Designing a nanobody against the Peregrin bromodomain

The target is the bromodomain of human Peregrin, a module that recognises acetylated lysines on histones. The site combines a largely hydrophobic pocket with loops bearing acidic side chains.

Target sequence: MQLTPFLILLRKTLEQLQEKDTGNIFSEPVPLSEVPDYLDHIKKPMDFFTMKQNLEAYRYLNFDDFEEDFNLIVSNCLKYNAKDTIFYRAAVRLREQGGAVLRQA

Starting nanobody (VHH): QLQLVETGGGLVKPGGSLRLSCVVSGFTVSSYLMAWVRQAPGKELEWVSSIRANSGSTYYEDSVKGRFTISTDNAKNTLYLQMSSLKPEDTAVYYCARFHQALGPAYYWGQGTQVTVSS

In silico complex, binder last:
């Protein structure tokens, strides 16, 4: 298995996805001390820093697993936040623009 | 004990300048993504600018890019928004916040500061 070209692809793709997060709101985990009810609603929190850690720890062995975690960033935000919030609108934009990035990879 | 206090708003003519300040206590501004958001009368909250001071990264909404500058003074634990070339559409209450992917009570603690751009 040639792991190095795949990891290079994932690093590039992750960087391109983060560029679509123009407010940089998905870059770090939700601070549970400030949002104590978050885990009542969200089974698997996800963010771009955690994805980078997973990538460098060889936890993504195929593109589907990588894409699944990106989709969690979006779906968690859409689930937790009301539709009329900055955060919901940012997740909708990220889904659209990030989907385009993933189709080209 | 978390407090974010916005000041520096006021009435200014189009083309004018203002500097907003956000004095923070209870956490270190340089350790977090910090942001300015605004709400114009009858409109939803709008993200304006963000800064991650530890990395030096700054981010701007397209309509303010080139006109607004976000910065921090880490010794004073203070976030700033330097606004120039102000337009009537910049009229809003401006809030500073600790920014992340979920609303929590800890990141909106001040009353905001009113900016009015009018002839």
């Amino acid at each position: 298995m040639q792991l190095t070209p795949f990891l290079i692809l994932l690093r590039k793709t992750l960087e391109q996805l983060q560029e679509k997060d123009t407010g940089n709101i998905f870059s770090e985990p939700v601070p549970l001390s400030e949002v104590p009810d978050y885990l009542d609603h969200i089974k698997k929190p996800m963010d771009f820093f955690t994805m980078k850690q997973n990538l460098e720890a060889y936890r993504y062995l195929n593109f589907d697993d990588f894409e699944e975690d990106f989709n969690l960033i979006v779906s968690n935000c859409l689930k937790y936040n009301a539709k009329d919030t900055i955060f919901y609108r940012a997740a909708v934009r990220l889904r659209e623009q990030g989907g385009a990035v993933l189709r080209q990879a | 004990q978390l407090q974010l206090v916005e000041t520096g708003g006021g009435l200014v003519k189009p083309g004018g300048s203002l500097r907003l300040s956000c004095v923070v206590s209870g956490f270190t501004v340089s350790s977090y993504l910090m942001a300015w958001v605004r709400q114009a009368p009858g409109k939803e909250l709008e993200w304006v600018s963000s800064i991650r001071a530890n990395s030096g990264s700054t981010y701007y909404e397209d309509s303010v890019k080139g006109r607004f500058t976000i910065s921090t003074d880490n010794a004073k634990n203070t976030l700033y928004l330097q606004m120039s070339s102000l337009k009537p559409e910049d009229t809003a209450v401006y809030y500073c916040a600790r920014f992340h992917q979920a609303l929590g009570p800890a990141y909106y603690w001040g009353q905001g500061t009113q900016v009015t751009v009018s002839s």

Numbering runs sequentially along each chain, without an antibody scheme. The nanobody's CDR3 loop reaches among target V30, Y80, N81 and F87, while its arginines meet target E28 and E34. All structures and binding effects here are computed, and would need experiments to confirm them.

1. Problem: Summarise the predicted binding consequence of F99Y/G104K. Solution: Essentially unaltered binding, so the starting design stays. In CDR3, F99 rests against target I25, I86 and F87, while G104 has no stable contact. The swaps add a hydroxyl and a positive charge, but the modelled pose is too uncertain to show where either goes.

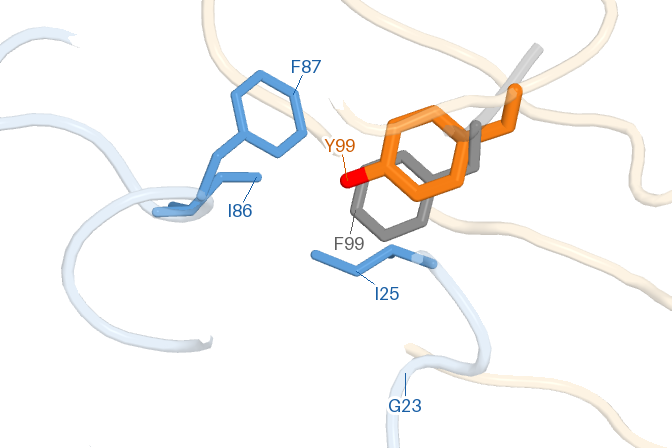
F99Y is shown near target G23, I25, I86 and F87, with the old side chain gray, the new one orange and target residues blue. Throughout, dashed lines are the polar contacts of just the one model drawn; the text counts only contacts that most of the models share.

2. Problem: Estimate whether L33Y/Q101F improves, impairs or maintains binding. Solution: It likely impairs it. L33 in CDR1 only grazes the target, whereas Q101 in CDR3 hydrogen-bonds to the backbone of target M46. Phenylalanine cannot make that side-chain bond, a possible cost, though neither new ring can be placed reliably.

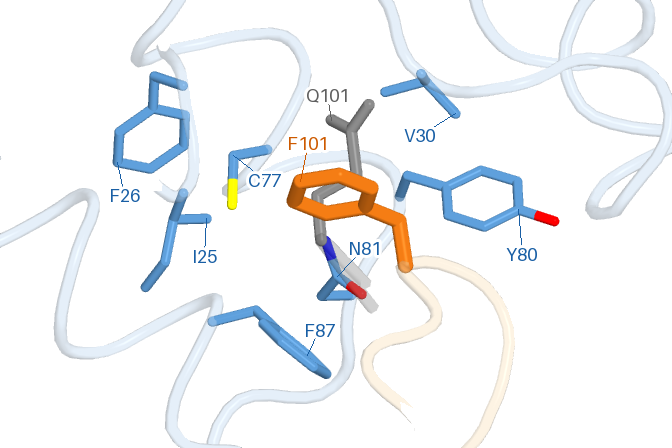
Q101F is shown among target F26, V30, N81 and F87, with the old binder laid onto the new pose.

3. Problem: Does F99M/Y107H cost us anything in binding? Solution: Yes, predicted binding falls. Methionine replaces the binder's flat F99 ring with a flexible chain that may fit the hydrophobic patch less well. Y107 in CDR3 has no lasting contact to lose, but without a dependable pose neither swap can be singled out.

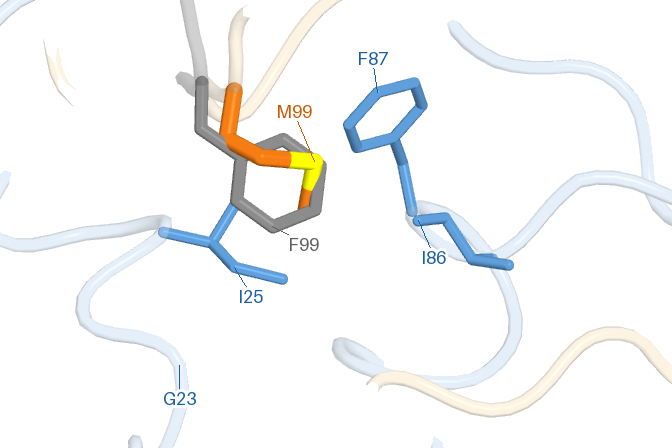
F99M is shown beside target I25, I86 and F87.

4. Problem: Assume S55R/A102G is introduced. Is binding predicted to drop? Solution: No, it is predicted to rise, and both swaps carry forward. Position 55 in CDR2 gains a salt bridge to target E28. In CDR3, glycine gives up alanine's packing against target V30, V35, Y38 and Y80. Neighbouring Q101 trades its contacts with target F26 and M46 for C77, F87 and a side-chain hydrogen bond to N81. Either the charge pair or the resettled loop could explain the gain.

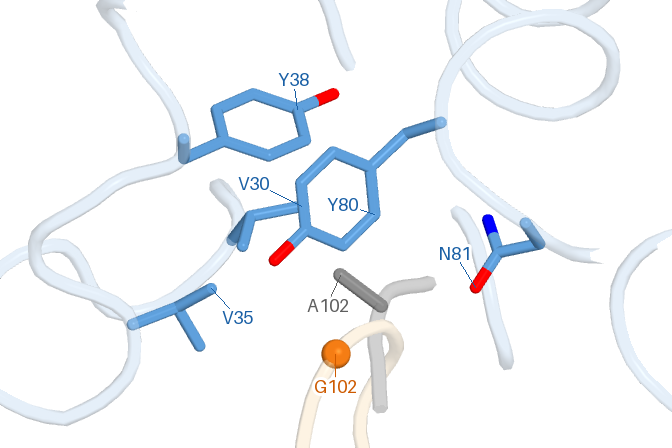
A102G is shown among target V30, V35, Y38, Y80 and N81.

5. Problem: Summarise the expected effect of R52Y/R98H. Solution: Greatly reduced binding. In the best design so far, R52 in CDR2 pairs with target E28, and R98 in CDR3 with target E34. Tyrosine and mostly neutral histidine probably cannot replace those salt bridges, though no reliable pose emerges.

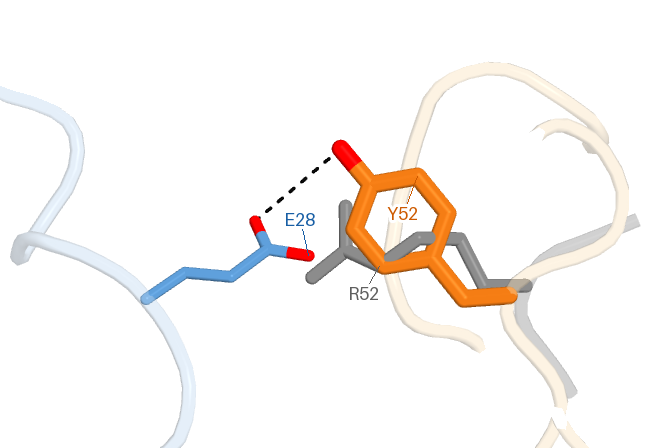
R52Y is shown beside target E28.

6. Problem: Estimate whether R55E/F99L improves, impairs or maintains binding. Solution: It likely impairs it. Binder E55 puts a negative charge beside target E28, presumably turning attraction into repulsion. The smaller L99 keeps target I25 and F87 but loses I86, as do framework residues V37 and L45. Both swaps may contribute.

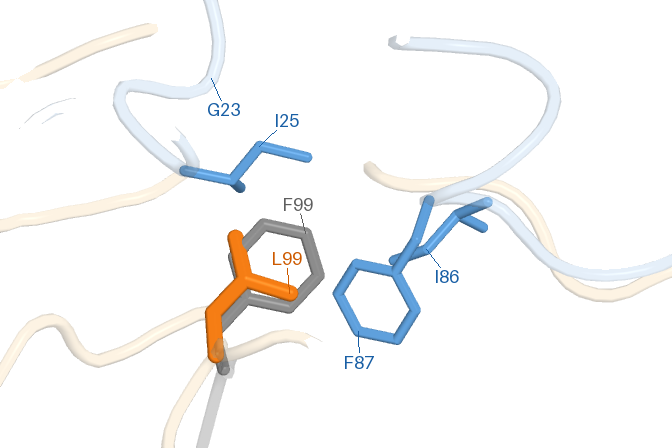
F99L is shown beside target I25, I86 and F87.

7. Problem: Does L33Y/F99Y cost us anything? Solution: Yes, much of the predicted binding is lost. Binder L33 lies against target N24, and F99 against the hydrophobic patch. Two larger, more polar side chains may crowd these adjacent surfaces, but the new pose is too doubtful to confirm it.

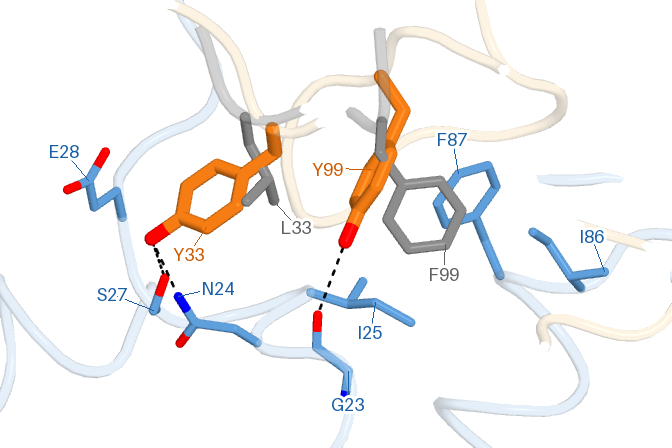
L33Y/F99Y is shown near target N24, I25, I86 and F87.

8. Problem: Assume G104P/Y107A is introduced. Is binding predicted to drop? Solution: No, it is predicted to rise sharply, making this the best design so far. Neither CDR3 position holds a steady target contact before or after. However, binder H100 gains hydrogen bonds to the backbone of target E28 and P29, and packing against V30. The benefit seems indirect: proline may stiffen the loop, or removing tyrosine may let it settle.

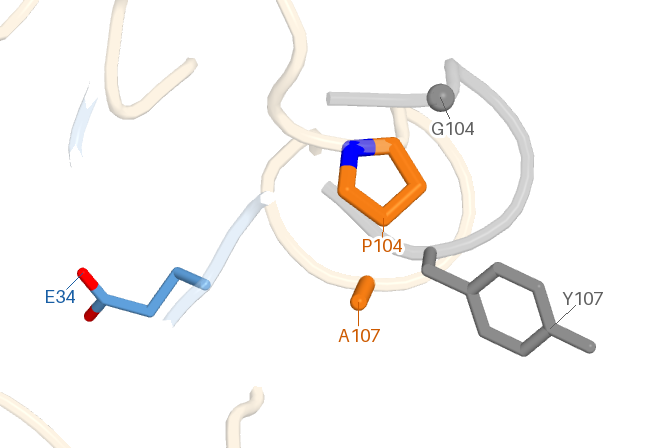
G104P/Y107A is shown with target E34.

9. Problem: Summarise the predicted consequence of R98V/L103Y. Solution: Much weaker binding. Both original CDR3 residues engage target E34, R98 through charge and L103 through packing. Valine cannot form the salt bridge, and tyrosine may fit poorly, although the resulting arrangement is uncertain.

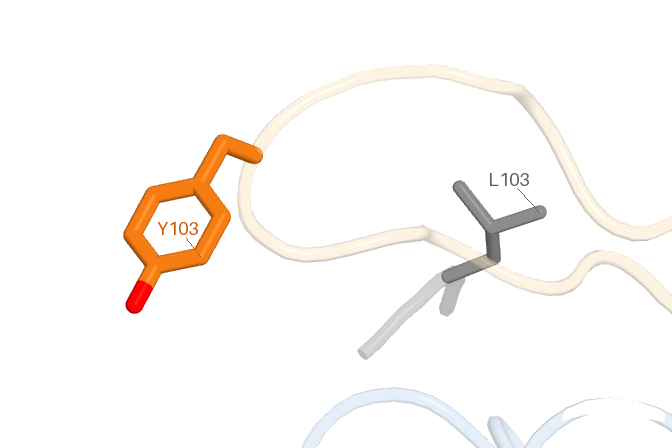
L103Y is shown with the old binder laid onto the new pose and no target residue close enough to draw.

10. Problem: Estimate whether F99I/P104H improves, impairs or maintains binding. Solution: It likely impairs it severely. The binder loses both the ring that meets target I25, I86 and F87 and the proline that may shape CDR3. Either could matter, and there is no trustworthy pose to inspect.

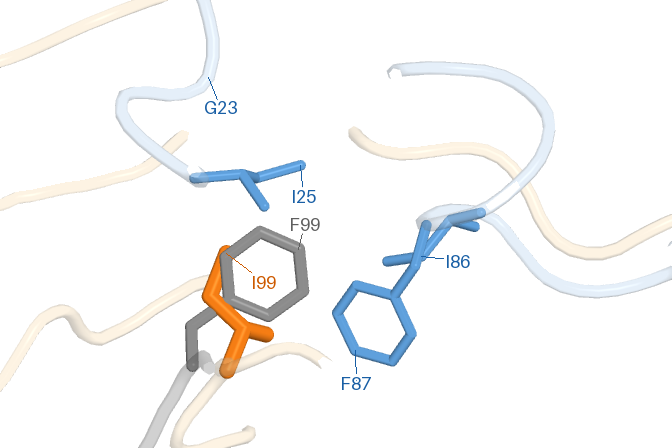
F99I is shown beside target I25, I86 and F87.

11. Problem: Does F99Y/Y108K cost us anything? Solution: Yes, the predicted loss is large. Binder Y99 keeps phenylalanine's three partners, while K108 in CDR3 loses tyrosine's faint touch on target E34. Framework packing against target I86 and R89 also disappears, suggesting that a swap can preserve local contacts yet disturb the wider fit.

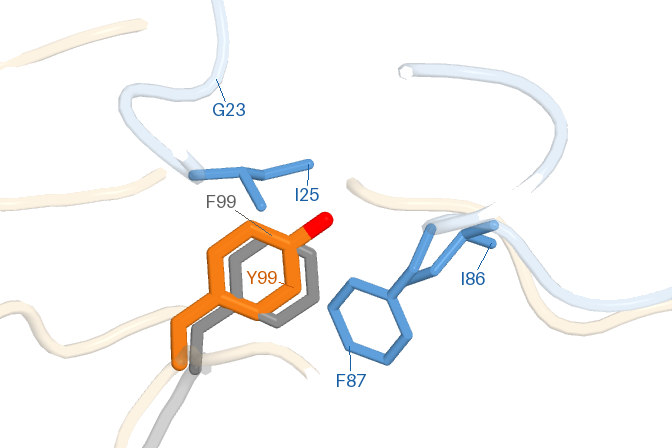
F99Y is shown beside target I25, I86 and F87.

12. Problem: Assume F99L/Q101W is introduced. Is binding predicted to drop? Solution: Yes, steeply. Binder Q101 fits among target V30, C77 and F87 and hydrogen-bonds to N81. Tryptophan may be too bulky there, while leucine removes the ring at 99. With the pose unresolved, this remains an inference.

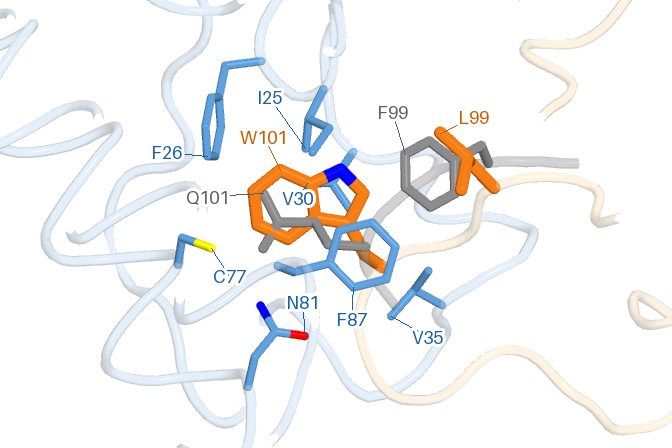
F99L/Q101W is shown among target I25, V30, C77, N81 and F87.

13. Problem: Summarise the expected effect of Y59K/H100W. Solution: Greatly reduced binding. In CDR2, K59 keeps tyrosine's contact with target N24 and hydrogen-bonds to it and to the backbone of Q18 and D21. Binder W100 spreads across target P31, E34 and V35 but loses histidine's bonds to the target backbone. The pose shifts and framework packing against target I86 and R89 is lost, which may outweigh the new contacts.

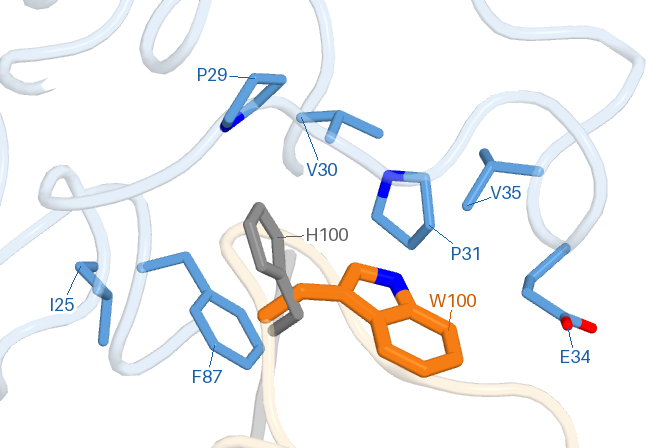
H100W is shown near target P29, V30, P31, E34 and V35.

14. Problem: Estimate whether Y59Q/R98L improves, impairs or maintains binding. Solution: It likely impairs it badly. The binder gives up the ring lying against target N24 and the charge paired with target E34. The new contacts are unclear, but the result fits a need for R98.

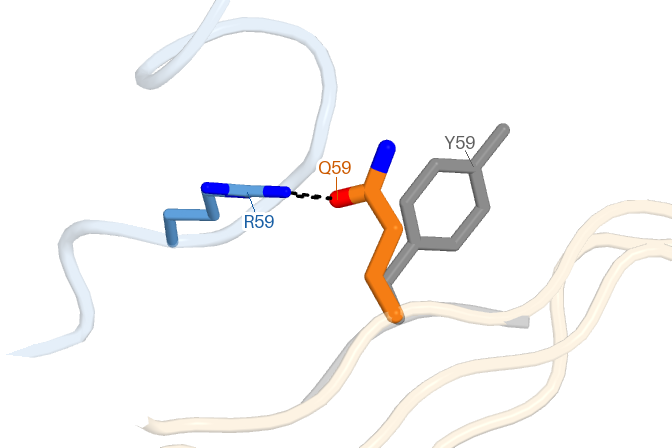
Y59Q is shown with the target's R59, with the old binder laid onto the new pose.

15. Problem: Does G102A/P104G cost us anything? Solution: Yes, predicted binding falls heavily. Binder A102 recovers its packing against target V30, V35, Y38 and Y80, and position 104 still has no stable contact. Meanwhile, binder H100 loses its bonds to the target backbone and L45 leaves target I86. Loop shape may matter more than the added packing.

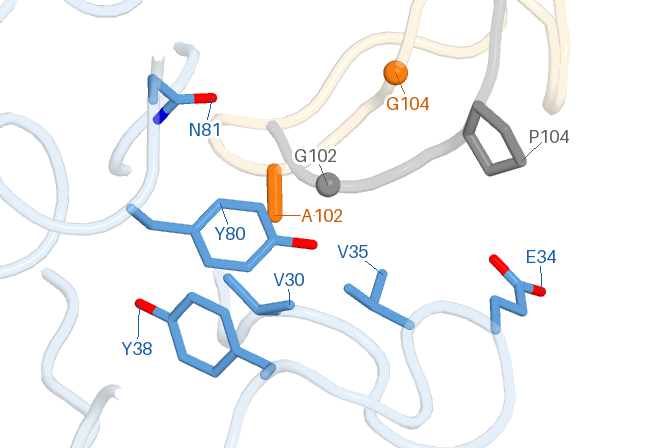
G102A/P104G is shown with target V30, E34, V35, Y38 and Y80.

16. Problem: Assume R55K/H100V is introduced. Is binding predicted to drop? Solution: No, it is predicted to rise, and both swaps are kept. Binder K55 preserves the salt bridge to target E28. V100 retains only the contact with target P31, a nonpolar partner suited to valine. Binder L33 and R52 gain contacts with target N24, so a closer fit along that loop may offset histidine's lost hydrogen bonds.

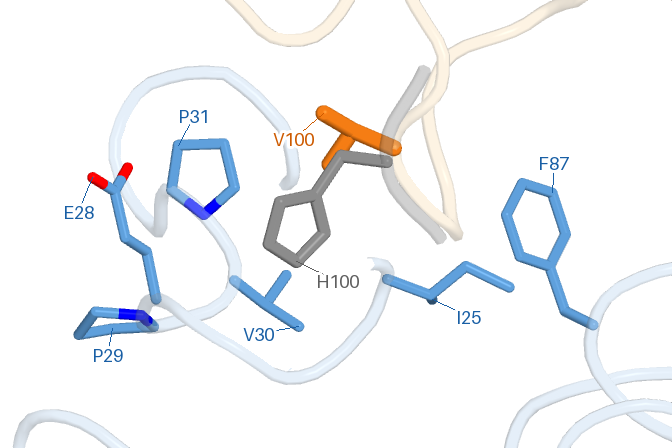
H100V is shown near target E28, P29, V30 and P31.

17. Problem: Summarise the predicted consequence of F99L/V100H. Solution: Much weaker binding. Binder L99 still reaches target I25, I86 and F87, and H100 touches target V30 as well as P31, so local contacts do not explain the fall. Losses elsewhere may contribute: binder L45 and R52 stop packing against target I86 and E28, respectively.

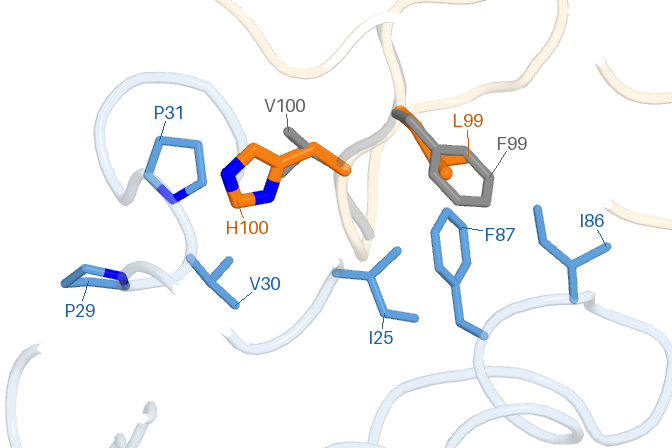
F99L/V100H is shown among target I25, V30, P31, I86 and F87.

18. Problem: Estimate whether L33Q/V100I improves, impairs or maintains binding. Solution: It likely maintains it, and the swaps are not kept. Binder I100 meets target P31 as valine does. Q33 adds hydrogen bonds to target N24, but binder S50 and R52 lose theirs to target G23 and N24, suggesting an even trade.

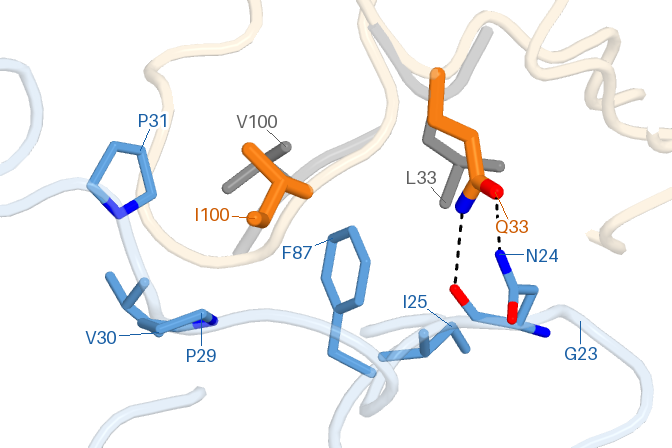
L33Q/V100I is shown near target G23, N24, V30 and P31.

The best design overall is design 16, which carries S55K/H100V/A102G/G104P/Y107A relative to the start. It is predicted to bind far better than the starting nanobody, and its interface is modelled with confidence.

Final sequence: QLQLVETGGGLVKPGGSLRLSCVVSGFTVSSYLMAWVRQAPGKELEWVSSIRANKGSTYYEDSVKGRFTISTDNAKNTLYLQMSSLKPEDTAVYYCARFVQGLPPAAYWGQGTQVTVSS

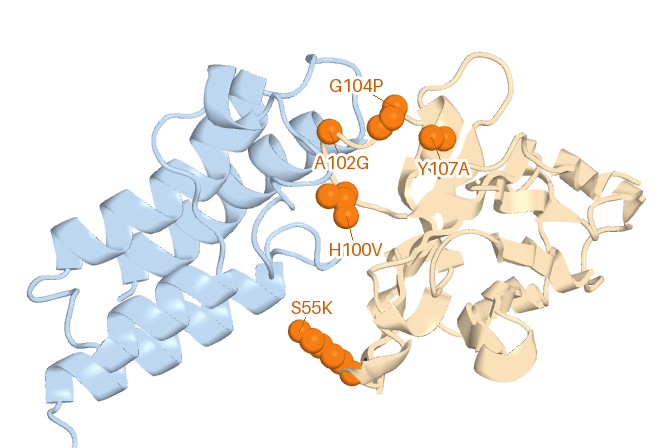
The final complex shows the target in pale blue and the binder in pale orange, with side chains that differ from the start as orange spheres.

What does this target want? The predictions favor positive side chains at binder positions 52 and 55, facing target E28, and at 98, facing target E34. They favor phenylalanine at 99 against target I25, I86 and F87, supported by framework V37 and L45, and glutamine at 101 to hydrogen-bond with target N81. The preferred CDR3 also has a compact nonpolar residue at 100, glycine at 102, proline at 104 and alanine at 107. Because the swaps come in pairs, these individual preferences are inferred.

The predictions argue against a negative charge beside target E28, removing the salt-bridging arginines, replacing binder F99, or putting tryptophan at 100 or a large aromatic ring at 101. They also disfavor new loop contacts that come at the expense of framework packing against target I86 and R89.